Designing a minibinder against a Limnothrix DUF3349 protein

The starting design is a helical minibinder of 88 residues that lays its first helix against the target, a DUF3349 domain-containing protein from Limnothrix. Every structure and binding change here is computed, not measured.

Target: MLLPPAIRDYVKAQFPIEQQETVLGILVNYPQDPAATAHTEQVLMAALTLAGGNLGQLKAYVEVAIEDEAELLGWAAAEGMHP

Starting binder: MSKEEEFEMRVRHIMLVLAGIVEETMKQRGYSKKEIKEVKKKEKKAKEILKKKGNEKTLEELSELFKEIRKENDLKLAEKFFKIALSL

The predicted pose of the binder on its target:
Amino acid sequence: MLLPPAIRDYVKAQFPIEQQETVLGILVNYPQDPAATAHTEQVLMAALTLAGGNLGQLKAYVEVAIEDEAELLGWAAAEGMHP
Amino acid sequence: MSKEEEFEMRVRHIMLVLAGIVEETMKQRGYSKKEIKEVKKKEKKAKEILKKKGNEKTLEELSELFKEIRKENDLKLAEKFFKIALSL
Repeated sequence: MLLPPAIRDYVKAQFPIEQQETVLGILVNYPQDPAATAHTEQVLMAALTLAGGNLGQLKAYVEVAIEDEAELLGWAAAEGMHP
Repeated sequence: MSKEEEFEMRVRHIMLVLAGIVEETMKQRGYSKKEIKEVKKKEKKAKEILKKKGNEKTLEELSELFKEIRKENDLKLAEKFFKIALSL
């Protein structure tokens, strides 16, 4: 999976340098539907935004997204985050 | 959304994120797999008790602790969180 520039730039700006490779690996391995690439980008950006640069939080949000993308997006909306 | 649905959503959100913070922080600080497994058992128990016996006042108190835990990955405050939840 190629990560869009917006996602790569967010990771570089918000996560500690020593964690960035780990973060990118998590995002690259996210299950993707080729017919829904824009939706997947929205979900990943929501998980990143919710995590706020915290690796443990990101791992938790990505696990939720894999099980139920709508639940993750609902949490992002409740926080006022509309990526 | 009903008040009951909102309460459950907030509990799921807080408990999931707290568990992620605690596990990652414990791994980074060199805790054993056994120690991490024991904390996960405590977290699961705390989540179930909070769902069954928690109320708005309790959740507000725990939400404030959660905000502080998130800031510093504070394992001591996480332990306090679990003590409050488990004592309900």

Along that helix, binder residues M9, H13, L16, V17 and I21 cover a surface formed by the target's W75, V64, Y61, A60 and Q57. Salt bridges flank the patch, joining binder R12 to target E71 and binder E24 to target K59. Further along the binder, R70 hydrogen-bonds to target Q57, Y61 and the L50 backbone, and N73 to target N54.

1. Binder H13 hydrogen-bonds to target Y61 and rests against both Y61 and W75. Does H to Y at position 13 compromise recognition? Yes, predicted recognition suffers. The tyrosine meets target V64, D68, E71 and W75 in a shifted pose, without the Y61 bond. The larger ring probably cannot fit where histidine does.

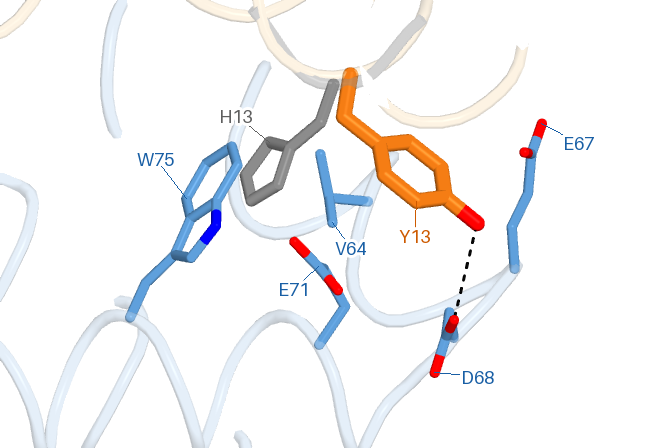
H to Y at position 13, with the old binder laid onto the new pose: old side chain gray, new orange, and target V64, E67, D68, E71 and W75 blue. Only one of the repeated predictions is pictured each time, with dashes for its possible hydrogen bonds; the text follows the consensus of the predictions, so the two can differ.

2. Binder V17 sits against target Q57 and Y61. Is V to H at position 17 worth pursuing? No, it is predicted to bind worse. Histidine only grazes those residues, the binder shifts, and its I21 and E24 lose packing. A compact, nonpolar side chain seems better suited here.

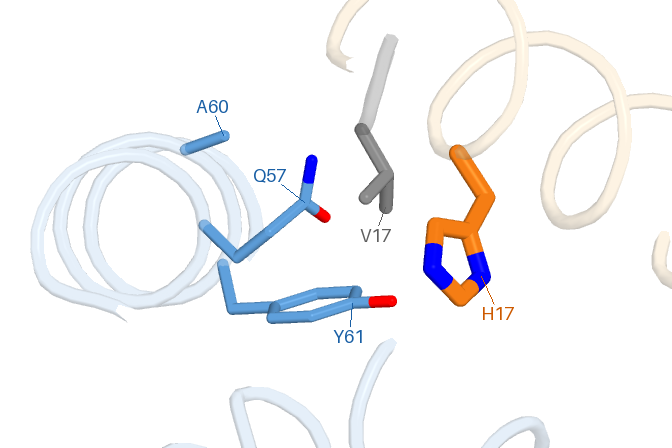
V to H at position 17, with target Q57, A60 and Y61.

3. Binder N73, in a loop, hydrogen-bonds to target N54. Is N to D at position 73 harmful or helpful? Helpful, by the prediction, and this becomes the baseline, the design that subsequent substitutions build on. Aspartate keeps the bond, and its charged carboxylate may be a stronger acceptor.

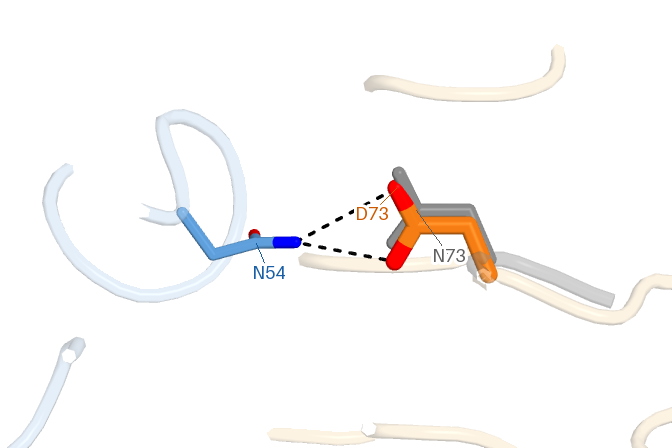
N to D at position 73, beside target N54.

4. Binder M9, H13 and L16 all touch target W75, with L16 also covering target A60 and V64. How would you describe the impact of M to L at position 9, H to R at 13 and L to K at 16? Strongly negative, in the model. No reliable pose emerges. Burying two positive charges could be responsible, though this round cannot separate the substitutions.

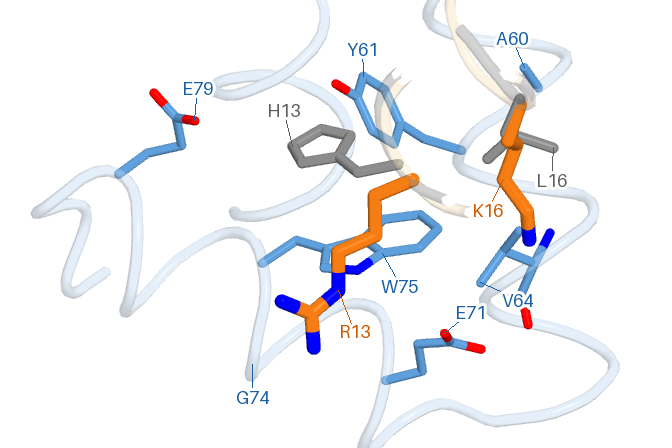
H to R at 13 and L to K at 16, laid onto the earlier pose near target Y61, V64 and W75.

5. Binder K51, on the second helix, makes no lasting target contact. Does K to L at position 51 reduce affinity? No, computed affinity stays about the same. Leucine does not engage the target either, which probably explains it, and the baseline keeps lysine.

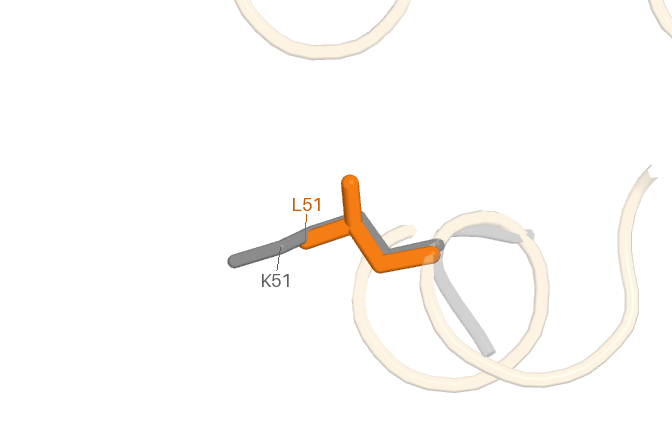
K to L at position 51, with no target residue close enough to draw.

6. Binder R12 pairs with target E71. Does R to E at position 12 compromise recognition? Yes, modelled recognition weakens. Glutamate finds no steady partner, so the lost salt bridge is the likely cost.

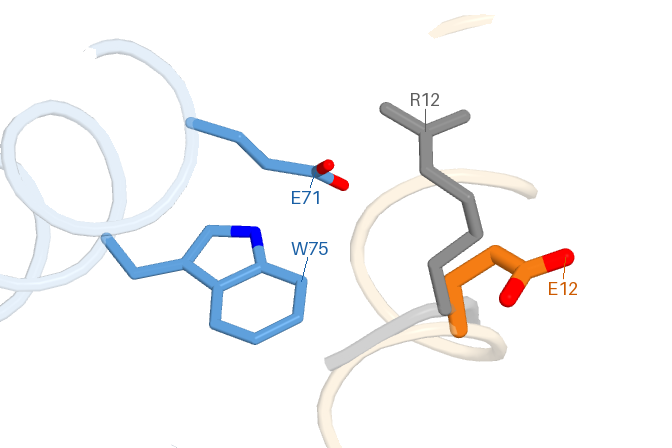
R to E at position 12, with target E71 and W75.

7. Binder R12 bridges to target E71, binder H13 touches target Y61, W75 and E79, and binder G20 just brushes target G56 and A60. Is a variant with R to V at position 12, H to I at 13 and G to F at 20 worth pursuing? No, predicted binding is far worse, and its placement is uncertain. Lost polar bonds and crowding at position 20 are both plausible causes.

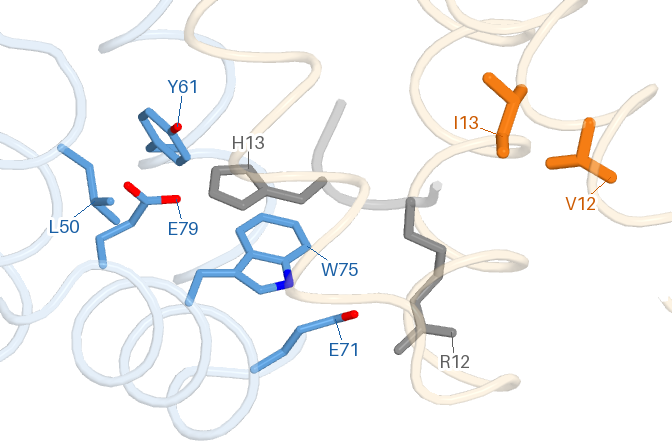
H to I at 13 and R to V at 12, laid onto the earlier pose near target Y61, E71 and W75.

8. Consider again the bridge from binder R12 to target E71. Is R to M at position 12 harmful or helpful? Harmful, the model suggests. Methionine holds no stable contact. Since neutral and negative replacements both lose ground, the positive charge appears to matter.

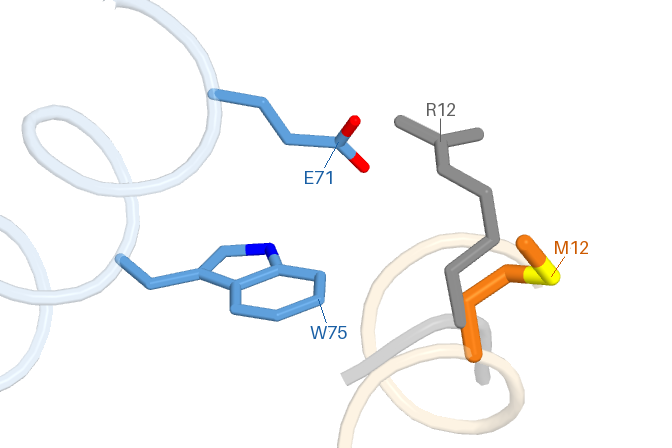
R to M at position 12, with target E71 and W75.

9. Binder H13 bonds to target Y61, while binder I21 leans on target Q57. What is the impact of H to R at position 13 with I to W at 21? Very negative, as computed. The binder cannot be placed with confidence, perhaps because the larger side chains keep its helix from seating.

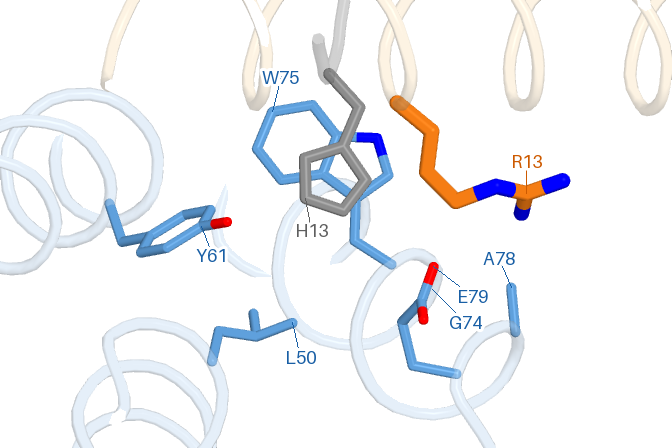
H to R at position 13, with target Y61, W75 and E79.

10. Binder E72 and F82, on the third and fourth helices, have no regular target partners. Do E to K at position 72 and F to L at 82 reduce affinity? No, they raise predicted affinity, and both enter the baseline. Neither new residue steadily touches the target, so the contacts leave this gain unexplained.

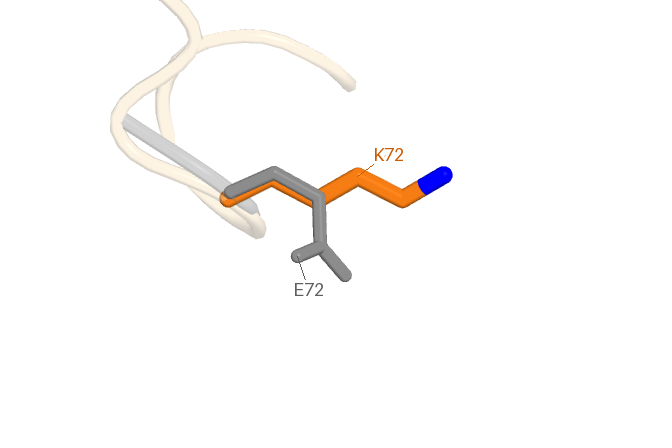
E to K at position 72, with no target residue in drawing range.

11. On the binder's first helix, M9 rests on target W75, while E4 and I14 lack steady contacts. Do E to K at position 4, M to F at 9 and I to Y at 14 compromise recognition? No, predicted recognition improves, and all three join the baseline. F9 lies against target E71, G74 and W75, with a backbone hydrogen bond to W75, and binder R70 gains a salt bridge to target E79. Binder K4 and Y14 remain unengaged. The broad phenyl ring plausibly helps, but this round does not isolate it.

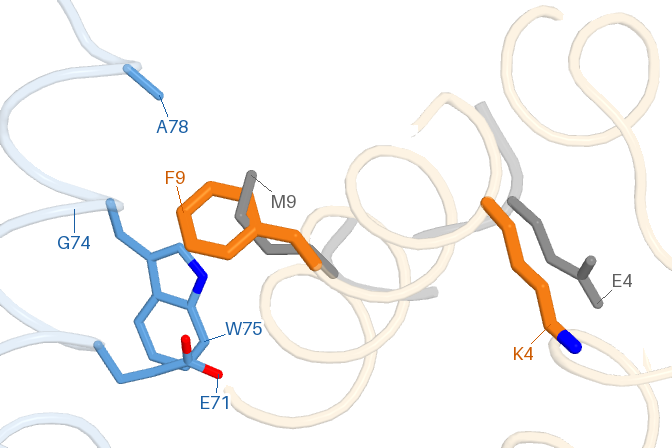
M to F at 9 and E to K at 4, with target E71, G74, W75 and A78.

12. Binder V17 contacts target Q57 and Y61, and binder Q28 scarcely reaches target Q19. Is V to I at position 17 with Q to R at 28 worth pursuing? No, it is expected to bind far worse. I17 keeps valine's partners and R28 finds none, while binder I21 and E24 lose packing. Extra bulk at 17 may lift that end of the helix, although R28 could share the blame.

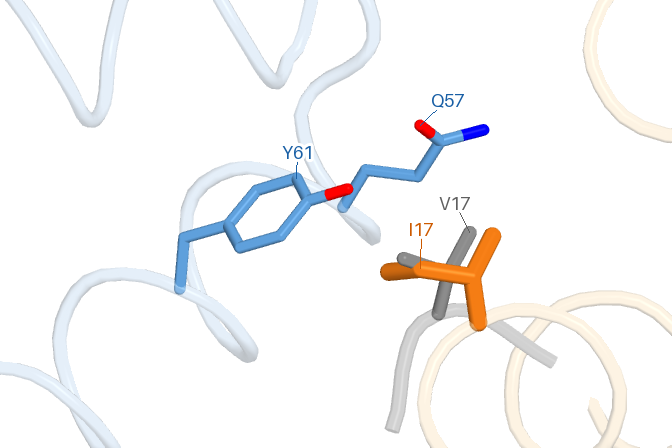
V to I at position 17, with target Q57 and Y61.

13. Binder H13 and L16 both lie against target Y61 and W75, and binder I21 against target Q57. Are H to R at position 13, L to K at 16 and I to F at 21 harmful or helpful? Very harmful together, according to the prediction, with no dependable pose. Placing charges against the aromatic patch may be costly.

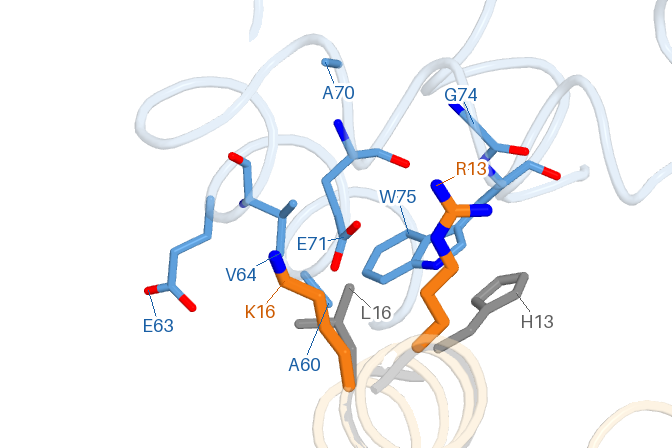
H to R at 13 and L to K at 16, laid onto the earlier pose near target A60, V64 and W75.

14. Binder F9 covers target E71, G74 and W75, while binder H13 and D73 bond to target Y61 and N54 respectively. How would you describe the impact of F to I at position 9, H to G at 13 and D to N at 73? Severely negative, in the calculation. No convincing pose results. Removing two rings probably hollows out the interface, and the change at 73 also undoes an earlier gain.

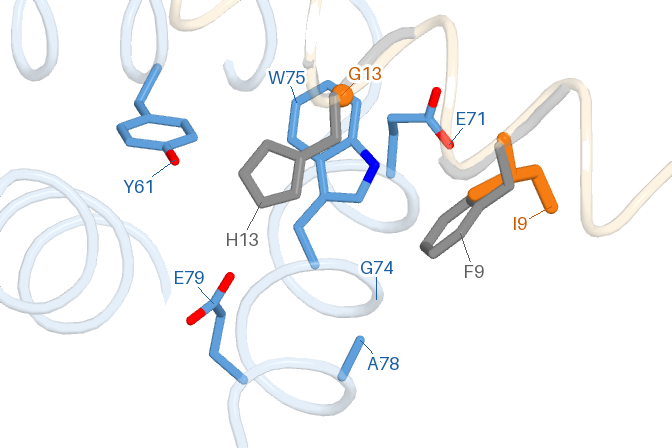
F to I at 9 and H to G at 13, laid onto the earlier pose near target Y61, G74 and W75.

15. Now take binder F9 alone, on target E71, G74 and W75. Does F to L at position 9 reduce affinity? Yes, predicted affinity falls sharply. Leucine retains G74, W75 and the backbone bond but misses E71, and binder L16, I21 and E24 each lose some packing. The ring seems to help seat the whole helix.

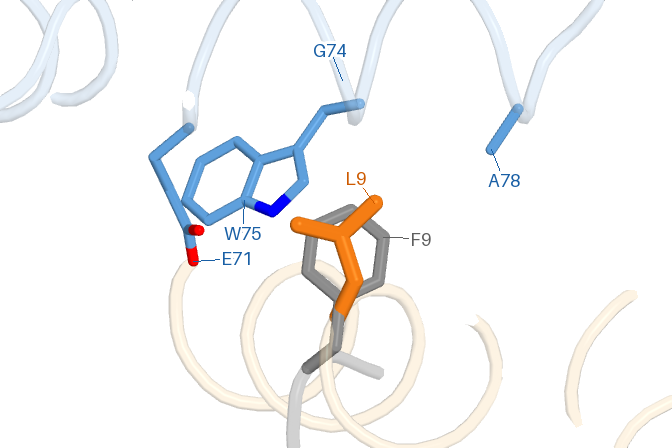
F to L at position 9, with target E71, G74, W75 and A78.

16. Binder F9 and L16 share target W75, and binder I21 meets target Q57. Do F to L at position 9, L to K at 16 and I to G at 21 compromise recognition? Yes, heavily, as modelled. In a shifted pose, L9 keeps target G74 and W75, K16 keeps only target V64 and W75, and G21 disengages. New bonds from binder R10 and Y14 to target E79 apparently cannot replace the lost packing.

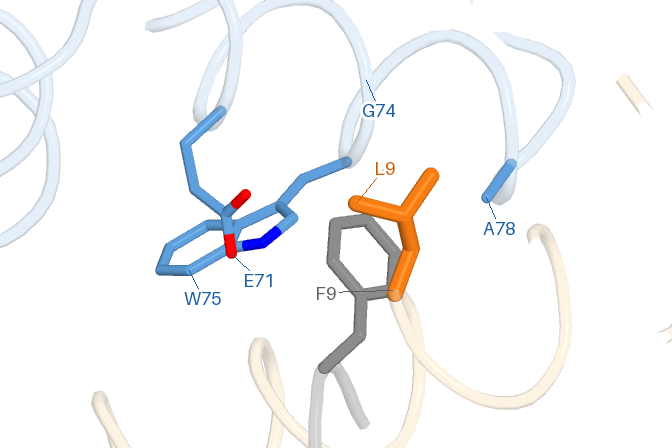
F to L at position 9, near target E71, G74, W75 and A78.

17. Return to binder H13 on target Y61, W75 and E79, and binder I21 on target Q57. Is H to R at position 13 with I to G at 21 worth pursuing? No, computed binding is much worse, and the pose is unresolved. The helix may lose support in two places at once.

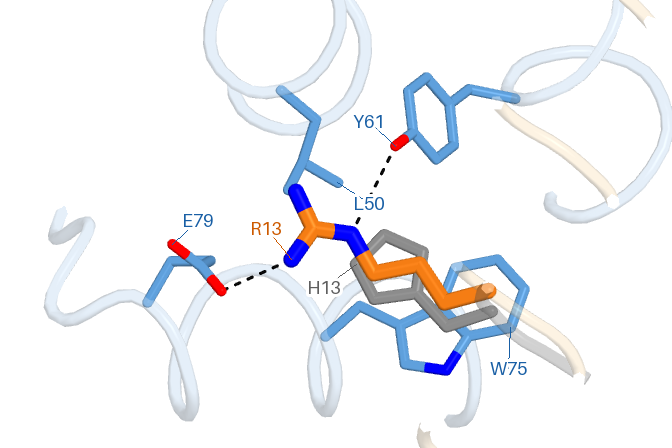
H to R at position 13, with target L50, Y61, W75 and E79.

18. Binder F9 and R12 both engage target E71, and binder I21 touches target Q57. Are F to D at position 9, R to G at 12 and I to M at 21 harmful or helpful? Very harmful, the model indicates. D9 hydrogen-bonds to target W75 but puts a negative charge beside E71, G12 offers no bridge, and M21 only skims the target. Binder H13 loses target E79, and binder R70 its bond to target Y61. Trading attraction for repulsion probably contributes.

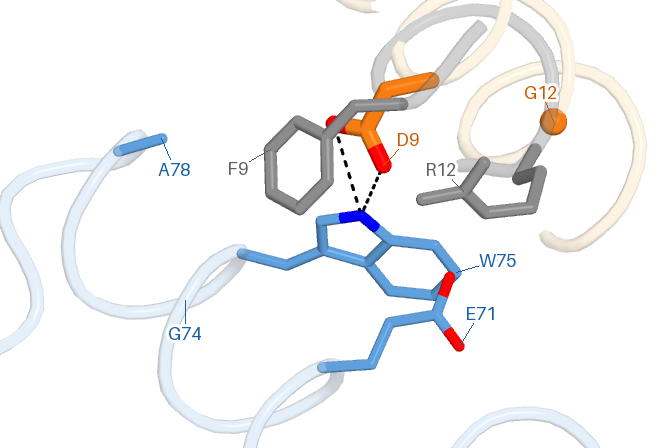
F to D at 9 and R to G at 12, with target E71, G74, W75 and A78.

The best design is the baseline from round 11, predicted to bind far better than the start, with a confidently modelled interface. It carries E to K at position 4, M to F at 9, I to Y at 14, E to K at 72, N to D at 73 and F to L at 82.

Final binder: MSKKEEFEFRVRHYMLVLAGIVEETMKQRGYSKKEIKEVKKKEKKAKEILKKKGNEKTLEELSELFKEIRKKDDLKLAEKFLKIALSL

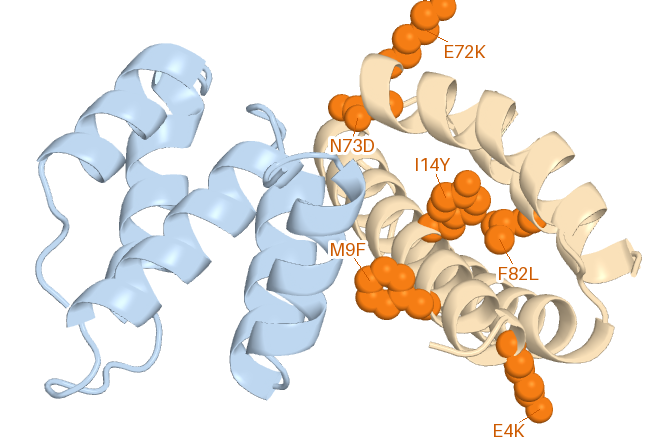
The final complex, with the target pale blue, the binder pale orange and side chains that differ from the start as orange spheres.

So what does this target want? The predictions favor a helix seated closely over its Y61 and W75. On the binder, that means phenylalanine at 9, hydrogen-bonding histidine at 13 and compact valine at 17. Nonpolar L16 and I21 complete the patch, though they are only ever changed alongside other residues. Around it, the predictions favor a positive residue at 12 for target E71 and aspartate at 73 for target N54. Binder E24 and R70, never varied, bridge to target K59 and E79.

They disfavor added bulk at binder positions 13 and 17, a smaller side chain at 9, and negative charge facing target E71. Combinations that put lysine at 16 or replace I21 also fare poorly in the model.